A tryptophan sits among the loops of peptide-methionine (R)-S-oxide reductase, a eukaryotic enzyme that repairs oxidized methionine. The surface around it is the site for a 67-residue minibinder. Every structure here, and the direction of every change in binding, comes from computation, with no measurement to confirm it.

Target sequence: MSSQTTNNNQTQSTVHVQKTEEEWRQELSPERYHILREKGTEMAGTGKYERHKDTGTYLCGACNAELYKSEHKFSSGCGWPAFYDALPNAVSRNVDTSHGMKRTEITCSNCGGHLGHVFQGEGWKFTPADERHCVNSLSLKFQKPDGTVDDSV

Starting binder: MSPFEKIKKLAEDLLENFDPEKVPESILEQRYFNVADQHEDFKKYFSEEEQKEIEKLIEKIKKKYFQ

Structure prediction before any mutation:
Amino acid sequence: MSSQTTNNNQTQSTVHVQKTEEEWRQELSPERYHILREKGTEMAGTGKYERHKDTGTYLCGACNAELYKSEHKFSSGCGWPAFYDALPNAVSRNVDTSHGMKRTEITCSNCGGHLGHVFQGEGWKFTPADERHCVNSLSLKFQKPDGTVDDSV
Amino acid sequence: MSPFEKIKKLAEDLLENFDPEKVPESILEQRYFNVADQHEDFKKYFSEEEQKEIEKLIEKIKKKYFQ
Repeated sequence: MSSQTTNNNQTQSTVHVQKTEEEWRQELSPERYHILREKGTEMAGTGKYERHKDTGTYLCGACNAELYKSEHKFSSGCGWPAFYDALPNAVSRNVDTSHGMKRTEITCSNCGGHLGHVFQGEGWKFTPADERHCVNSLSLKFQKPDGTVDDSV
Repeated sequence: MSPFEKIKKLAEDLLENFDPEKVPESILEQRYFNVADQHEDFKKYFSEEEQKEIEKLIEKIKKKYFQ
């Protein structure tokens, strides 16, 4: 296993999956590419998984890394799938200053794909942690307990 | 529905169906920016009258929740 940090150099990626954007564009549907690679946001209330309640695992729509368990999903009313926790080391947090304010972007740690944003301290009383990972459905695939993956958009 | 009608419904829903005393401000902001961003992406396909209609709704949202 080779290290990506040999020279402490700013030219090396910290993600595990390193593909060019042209390779991503060829592998992903246009809708998923726009969300995962161009940091788009789906319209509120339109995502496949917003009201989805099935038991299973949510995977990165680009690289299939496991990101969230169904038991961490909750109904926030925000218009997007919401989770109060991610799997260990599955998501990375980045500063986002778009719209002239500071938000925390979340990305897939394995490939860098854009997932959405995480919000803290909103006062959610029904969850073990007071966080809301607000995630685009188009950033996700769903894996059923039997291992089958729904890759449809 | 057309993109215009969808964005209009998003804006109207935010004006009509959210209670700022029951919903975290961050959710209201997130919904507001979603309307604004979708409008910026699609407004080139709208008539001037349609653009003004959405922009008026956006101003109402700002006044209701962020003023």

Each mutant is made from the best design so far, called the reference, and compared with it. Swaps are always in the binder, and target residues are labelled as such.

## Mutant 1: I27E, Q30V, F33V

Problem: The starting design has no reliable pose, so its contacts are unknown. What happens when helix 2 takes an acid and two valines through I27E, Q30V and F33V?

Solution: The mutant scores below the reference and is also unplaced. Valine's low helix propensity may contribute.

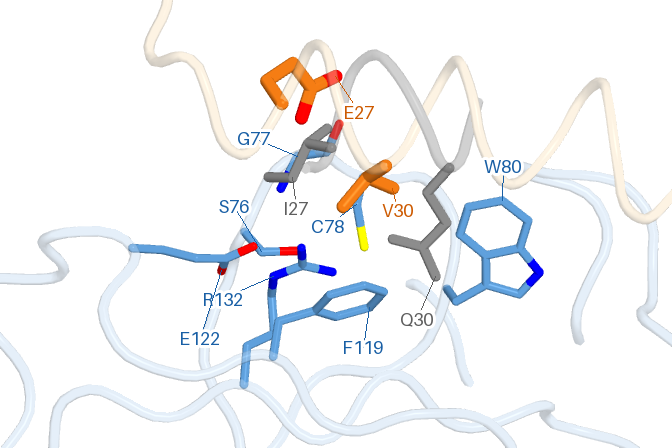
Q30V and I27E near target C78, W80, F119 and R132, with old side chains gray, new ones orange and target residues blue. Only one of the repeated predictions is pictured each time, with dashes for its possible hydrogen bonds; the text counts only contacts that most of the models share.

## Mutant 2: L10I, F18H

Problem: L10I moves a side-chain branch in helix 1, and F18H makes a loop residue more polar. How does the pair fare?

Solution: It ranks lower. Neither design has a dependable pose to explain why.

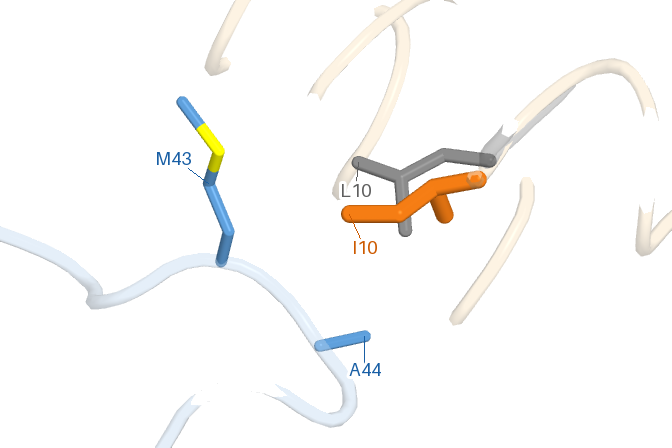
L10I beside target M43 and A44.

## Mutant 3: R31K

Problem: R31K keeps a positive charge in helix 2 but trades guanidinium for an amine. Does that matter?

Solution: Lysine underperforms in silico, with no trustworthy contacts to interpret.

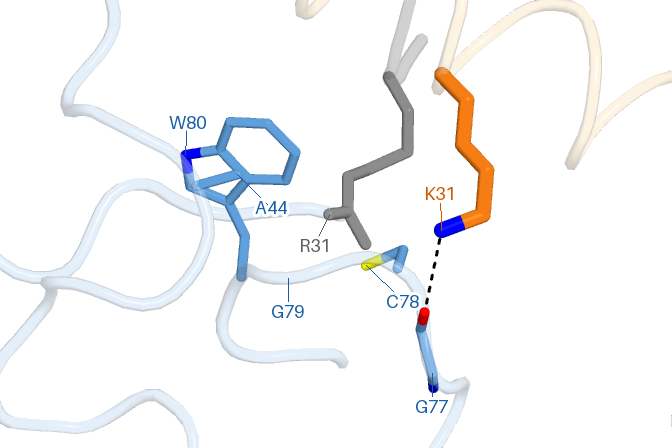
R31K with target A44, C78 and W80.

## Mutant 4: P24F, N34T, D37H

Problem: P24F replaces a loop proline, while N34T and D37H alter polar residues in helix 2. What is their combined effect?

Solution: The modelled interaction gets weaker. Placement stays uncertain, and no swap can be singled out.

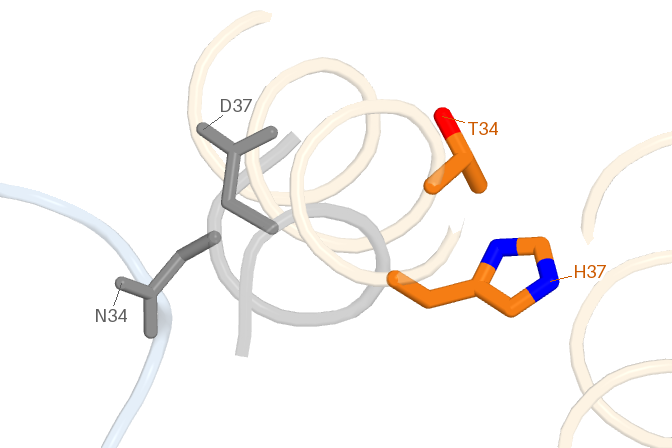
N34T and D37H, with the old binder laid onto the new pose and no target residue near enough to draw.

## Mutant 5: N34K, Q38L

Problem: What if two helix 2 amides give way to a charge and a hydrocarbon, through N34K and Q38L?

Solution: This mutant ranks lower, again without a clear pose. The starting design remains the reference.

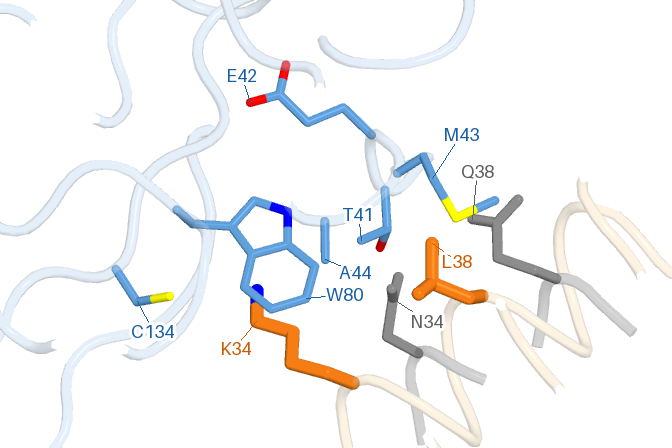
N34K and Q38L near target T41, M43, A44 and W80.

## Mutant 6: P24L, E29N

Problem: P24L frees the loop backbone, and E29N removes a helix 2 charge. Where does that leave the design?

Solution: It scores below the reference, for reasons the uncertain pose cannot reveal.

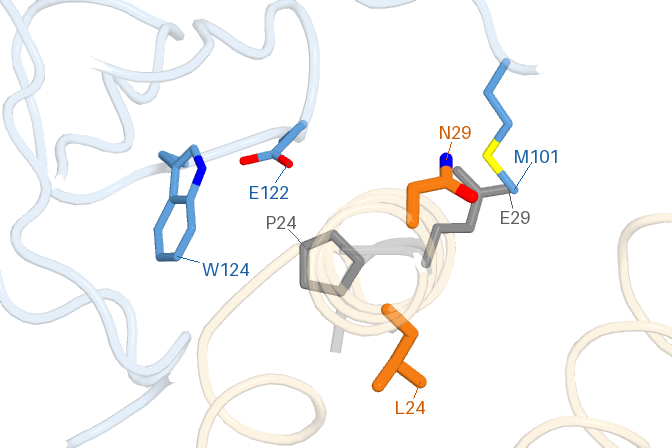
E29N and P24L with target M101, E122 and W124.

## Mutant 7: D41Y

Problem: D41Y exchanges a small helix 2 acid, with no known contacts, for an aromatic ring. What follows?

Solution: The mutant scores far above the reference and replaces it. The binder now has a credible pose, although Y41 only grazes target H34. So light a touch hardly explains the gain; losing a charge or a poor helix former may matter too.

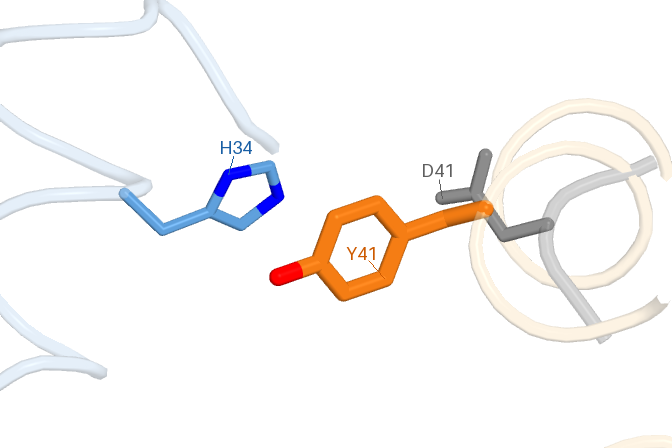
D41Y beside target H34.

## Mutant 8: P24L

Problem: The binder's loop residue P24 just brushes target W124. What does P24L do alone?

Solution: It ranks far lower, and the pose becomes unreliable. Proline's rigidity may help hold the loop in this particular sequence.

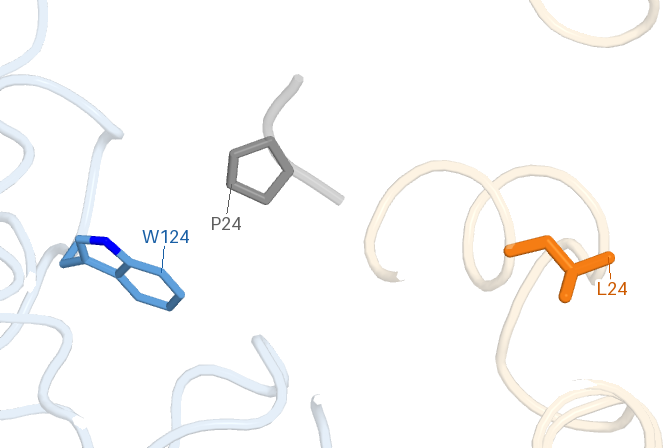
P24L near target W124, with the mutant laid onto the earlier design's pose.

## Mutant 9: F42Y

Problem: F42 in helix 2 rests against target M43. Does adding a hydroxyl through F42Y change things?

Solution: The two rank about level, so the reference stays. Y42 also rests on target M43, suggesting that the shared ring is what counts.

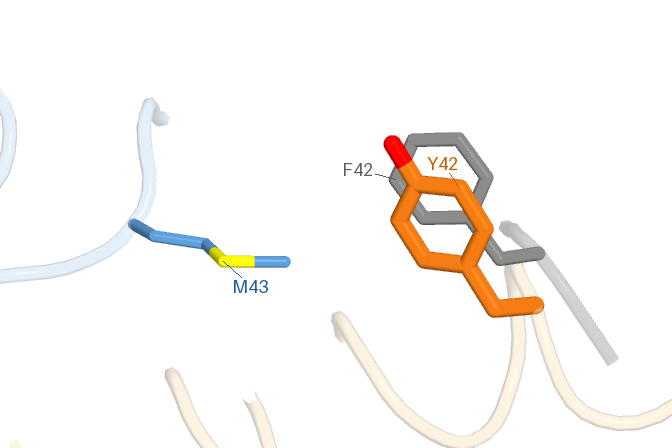
F42Y beside target M43.

## Mutant 10: F33I, Q38N

Problem: In helix 2, F33 lies against target H99 and M101, while Q38 hydrogen-bonds to the target's T41 backbone and touches its M43. How do the smaller side chains of F33I and Q38N perform?

Solution: They outperform the reference in silico, and both carry forward. Each keeps the same partners. They may fit more comfortably, but the contacts neither explain the gain nor assign it to one swap.

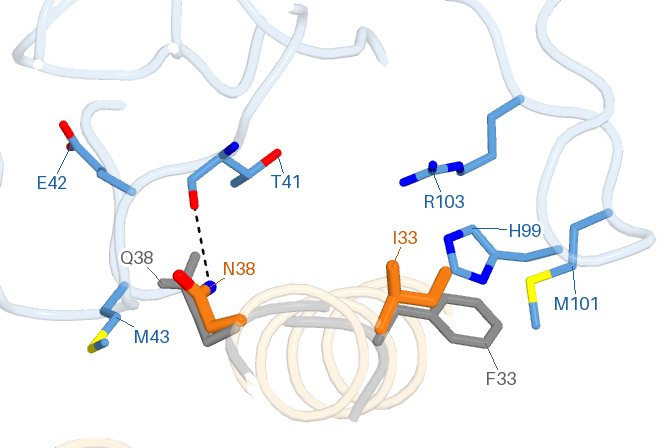
Q38N and F33I with target T41, M43, H99 and M101.

## Mutant 11: N34D, D37G

Problem: Midway along helix 2, N34 hydrogen-bonds to the backbone of target E42 and A44 and nestles against target M43 and W80. D37 hydrogen-bonds to target H99. What comes of N34D with D37G?

Solution: The modelled interaction gets much weaker. D34 keeps the packing and the bond to target A44 but loses the one to target E42, plausibly because aspartate lacks asparagine's hydrogen-bond donor. G37 scarcely reaches target H99 and may loosen the helix. Either swap could be responsible.

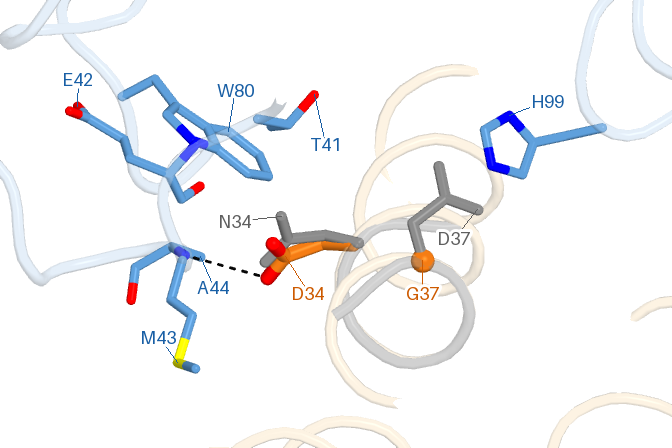
N34D and D37G near target E42, M43, A44, W80 and H99.

## Mutant 12: Q30M, R31Y, N34K

Problem: In helix 2, Q30 contacts target W80 and F119 and hydrogen-bonds to target R132. R31 contacts target A44 and W80 and bonds to the target's C78 backbone, while N34 holds its backbone bonds. How do Q30M, R31Y and N34K fare?

Solution: The mutant scores far below the reference and has no dependable pose. Disrupting several hydrogen bonds at once is a likely cause.

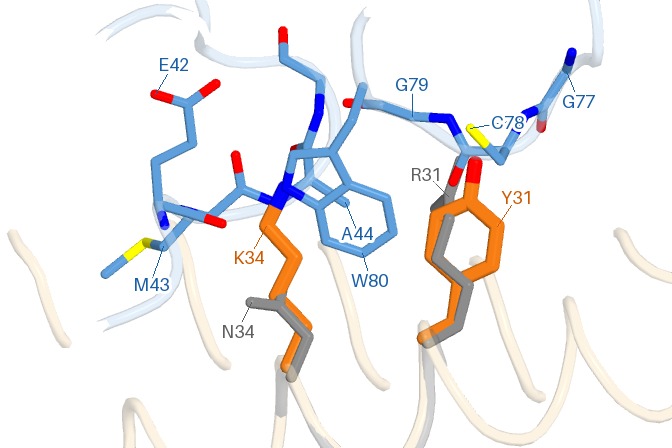
N34K and R31Y near target E42, A44, C78 and W80, with the mutant laid onto the earlier design's pose.

## Mutant 13: S26K, N34V

Problem: Early in helix 2, S26 touches target F119 and hydrogen-bonds to target E122; N34 bridges target E42 and A44. What do S26K and N34V bring?

Solution: They underperform badly in silico, leaving the placement uncertain. Valine cannot make asparagine's side-chain hydrogen bonds, and lysine may be too bulky at position 26 despite the nearby acid.

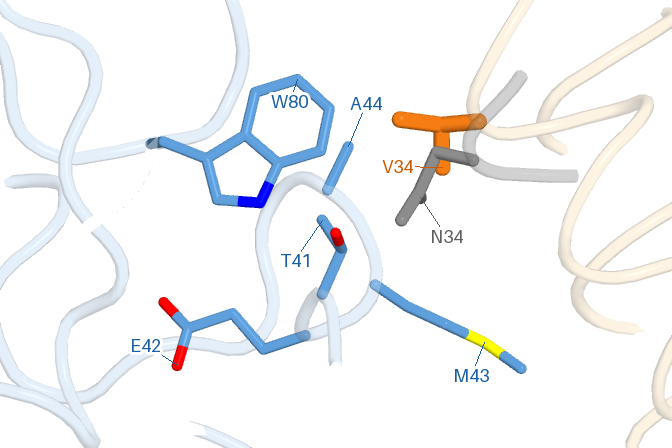
N34V with target E42, M43, A44 and W80.

## Mutant 14: P24L, D37E, F42Y

Problem: P24 now leans on target E122, D37 hydrogen-bonds to target H99, and F42 meets target M43. What happens with P24L, D37E and F42Y together?

Solution: The modelled interaction gets stronger, and this becomes the reference. L24 reaches target W124 as well as E122, the longer E37 adds packing to its bond with target H99, and Y42 stays on target M43. The extra packing may explain the gain. Alone in an earlier reference, P24L was very costly and F42Y neutral, so leucine's effect appears to depend on the surrounding sequence.

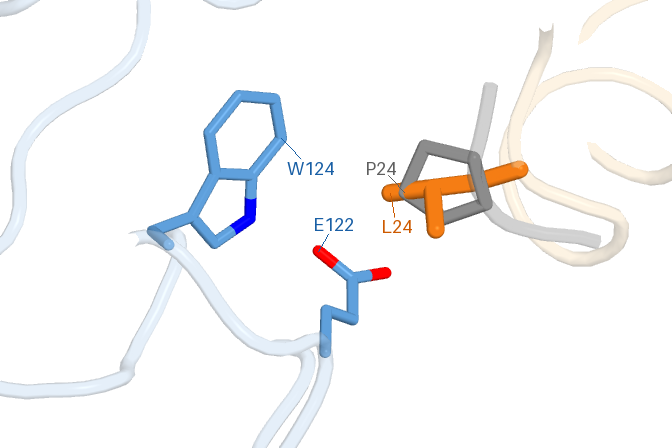
P24L beside target E122 and W124.

## Mutant 15: S2T, Q30E

Problem: Loop residue S2 has no lasting target contact, while Q30 sits against target W80 and F119 and bonds to target R132. Do S2T and Q30E shift the ranking?

Solution: The mutant scores about the same and is not kept. T2 remains uninvolved, and E30 keeps the packing while forming a salt bridge with target R132. Elsewhere, I33 gains contact with target R103 and I27 loses contact with target R132. That loss, or the cost of partly burying a charge, may offset the bridge.

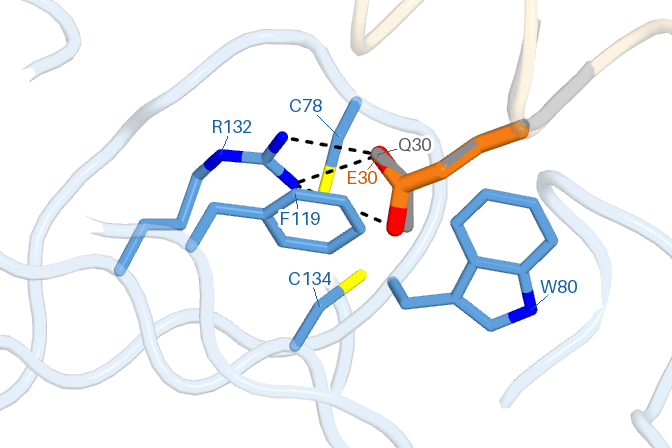
Q30E among target W80, F119 and R132.

## Mutant 16: R31K

Problem: R31 lies against target A44 and W80 and bonds to the target's C78 backbone. How does R31K do in this setting?

Solution: It ranks lower. K31 keeps the backbone bond and touches target C78 and W80, but no longer A44. Arginine's broader tip probably fills this space better.

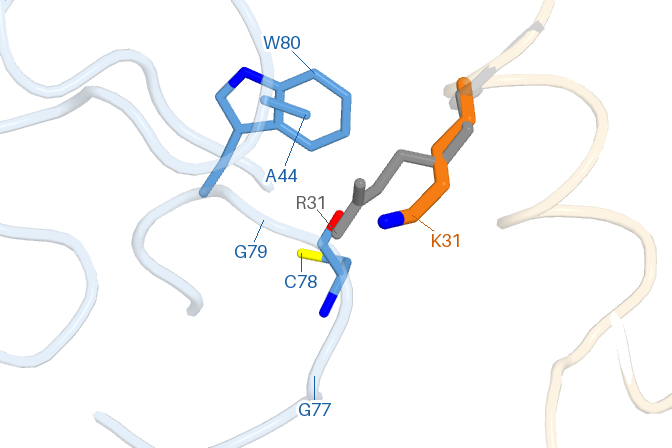
R31K near target A44, C78 and W80.

## What this target wants

The best design is mutant 14, which ranks far higher than the start and carries P24L, F33I, D37E, Q38N, D41Y and F42Y.

Final binder: MSPFEKIKKLAEDLLENFDPEKVLESILEQRYINVAENHEYYKKYFSEEEQKEIEKLIEKIKKKYFQ

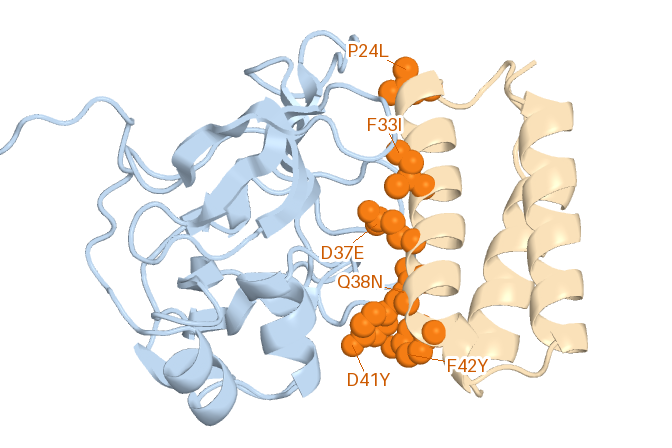
The whole final complex, with the target pale blue, the binder pale orange and side chains that differ from the start as orange spheres.

The predictions favor a helix that brings hydrogen-bonding side chains to the loops around target W80. N34 and N38 offer short amides to the backbone of target T41, E42 and A44. R31 reaches the target's C78 backbone, and position 30 meets target R132 with either glutamine or glutamate. S26 and E37 bond to target E122 and H99, respectively.

Packing surrounds these bonds. K6, I7 and L10 from helix 1 gather on target M43, along with phenylalanine or tyrosine at position 42. I27 meets target C78 and R132, and I33 covers target H99 and M101. Tyrosine at position 41, beside target H34, is strongly favored over aspartate, the only gain traced to a single swap.

The predictions disfavor lysine at position 31 and caution against replacing N34: every mutant that does so ranks lower, though each carries other swaps too. Leucine at position 24 is favored only in the final combination, so avoid assuming it will transfer to another background.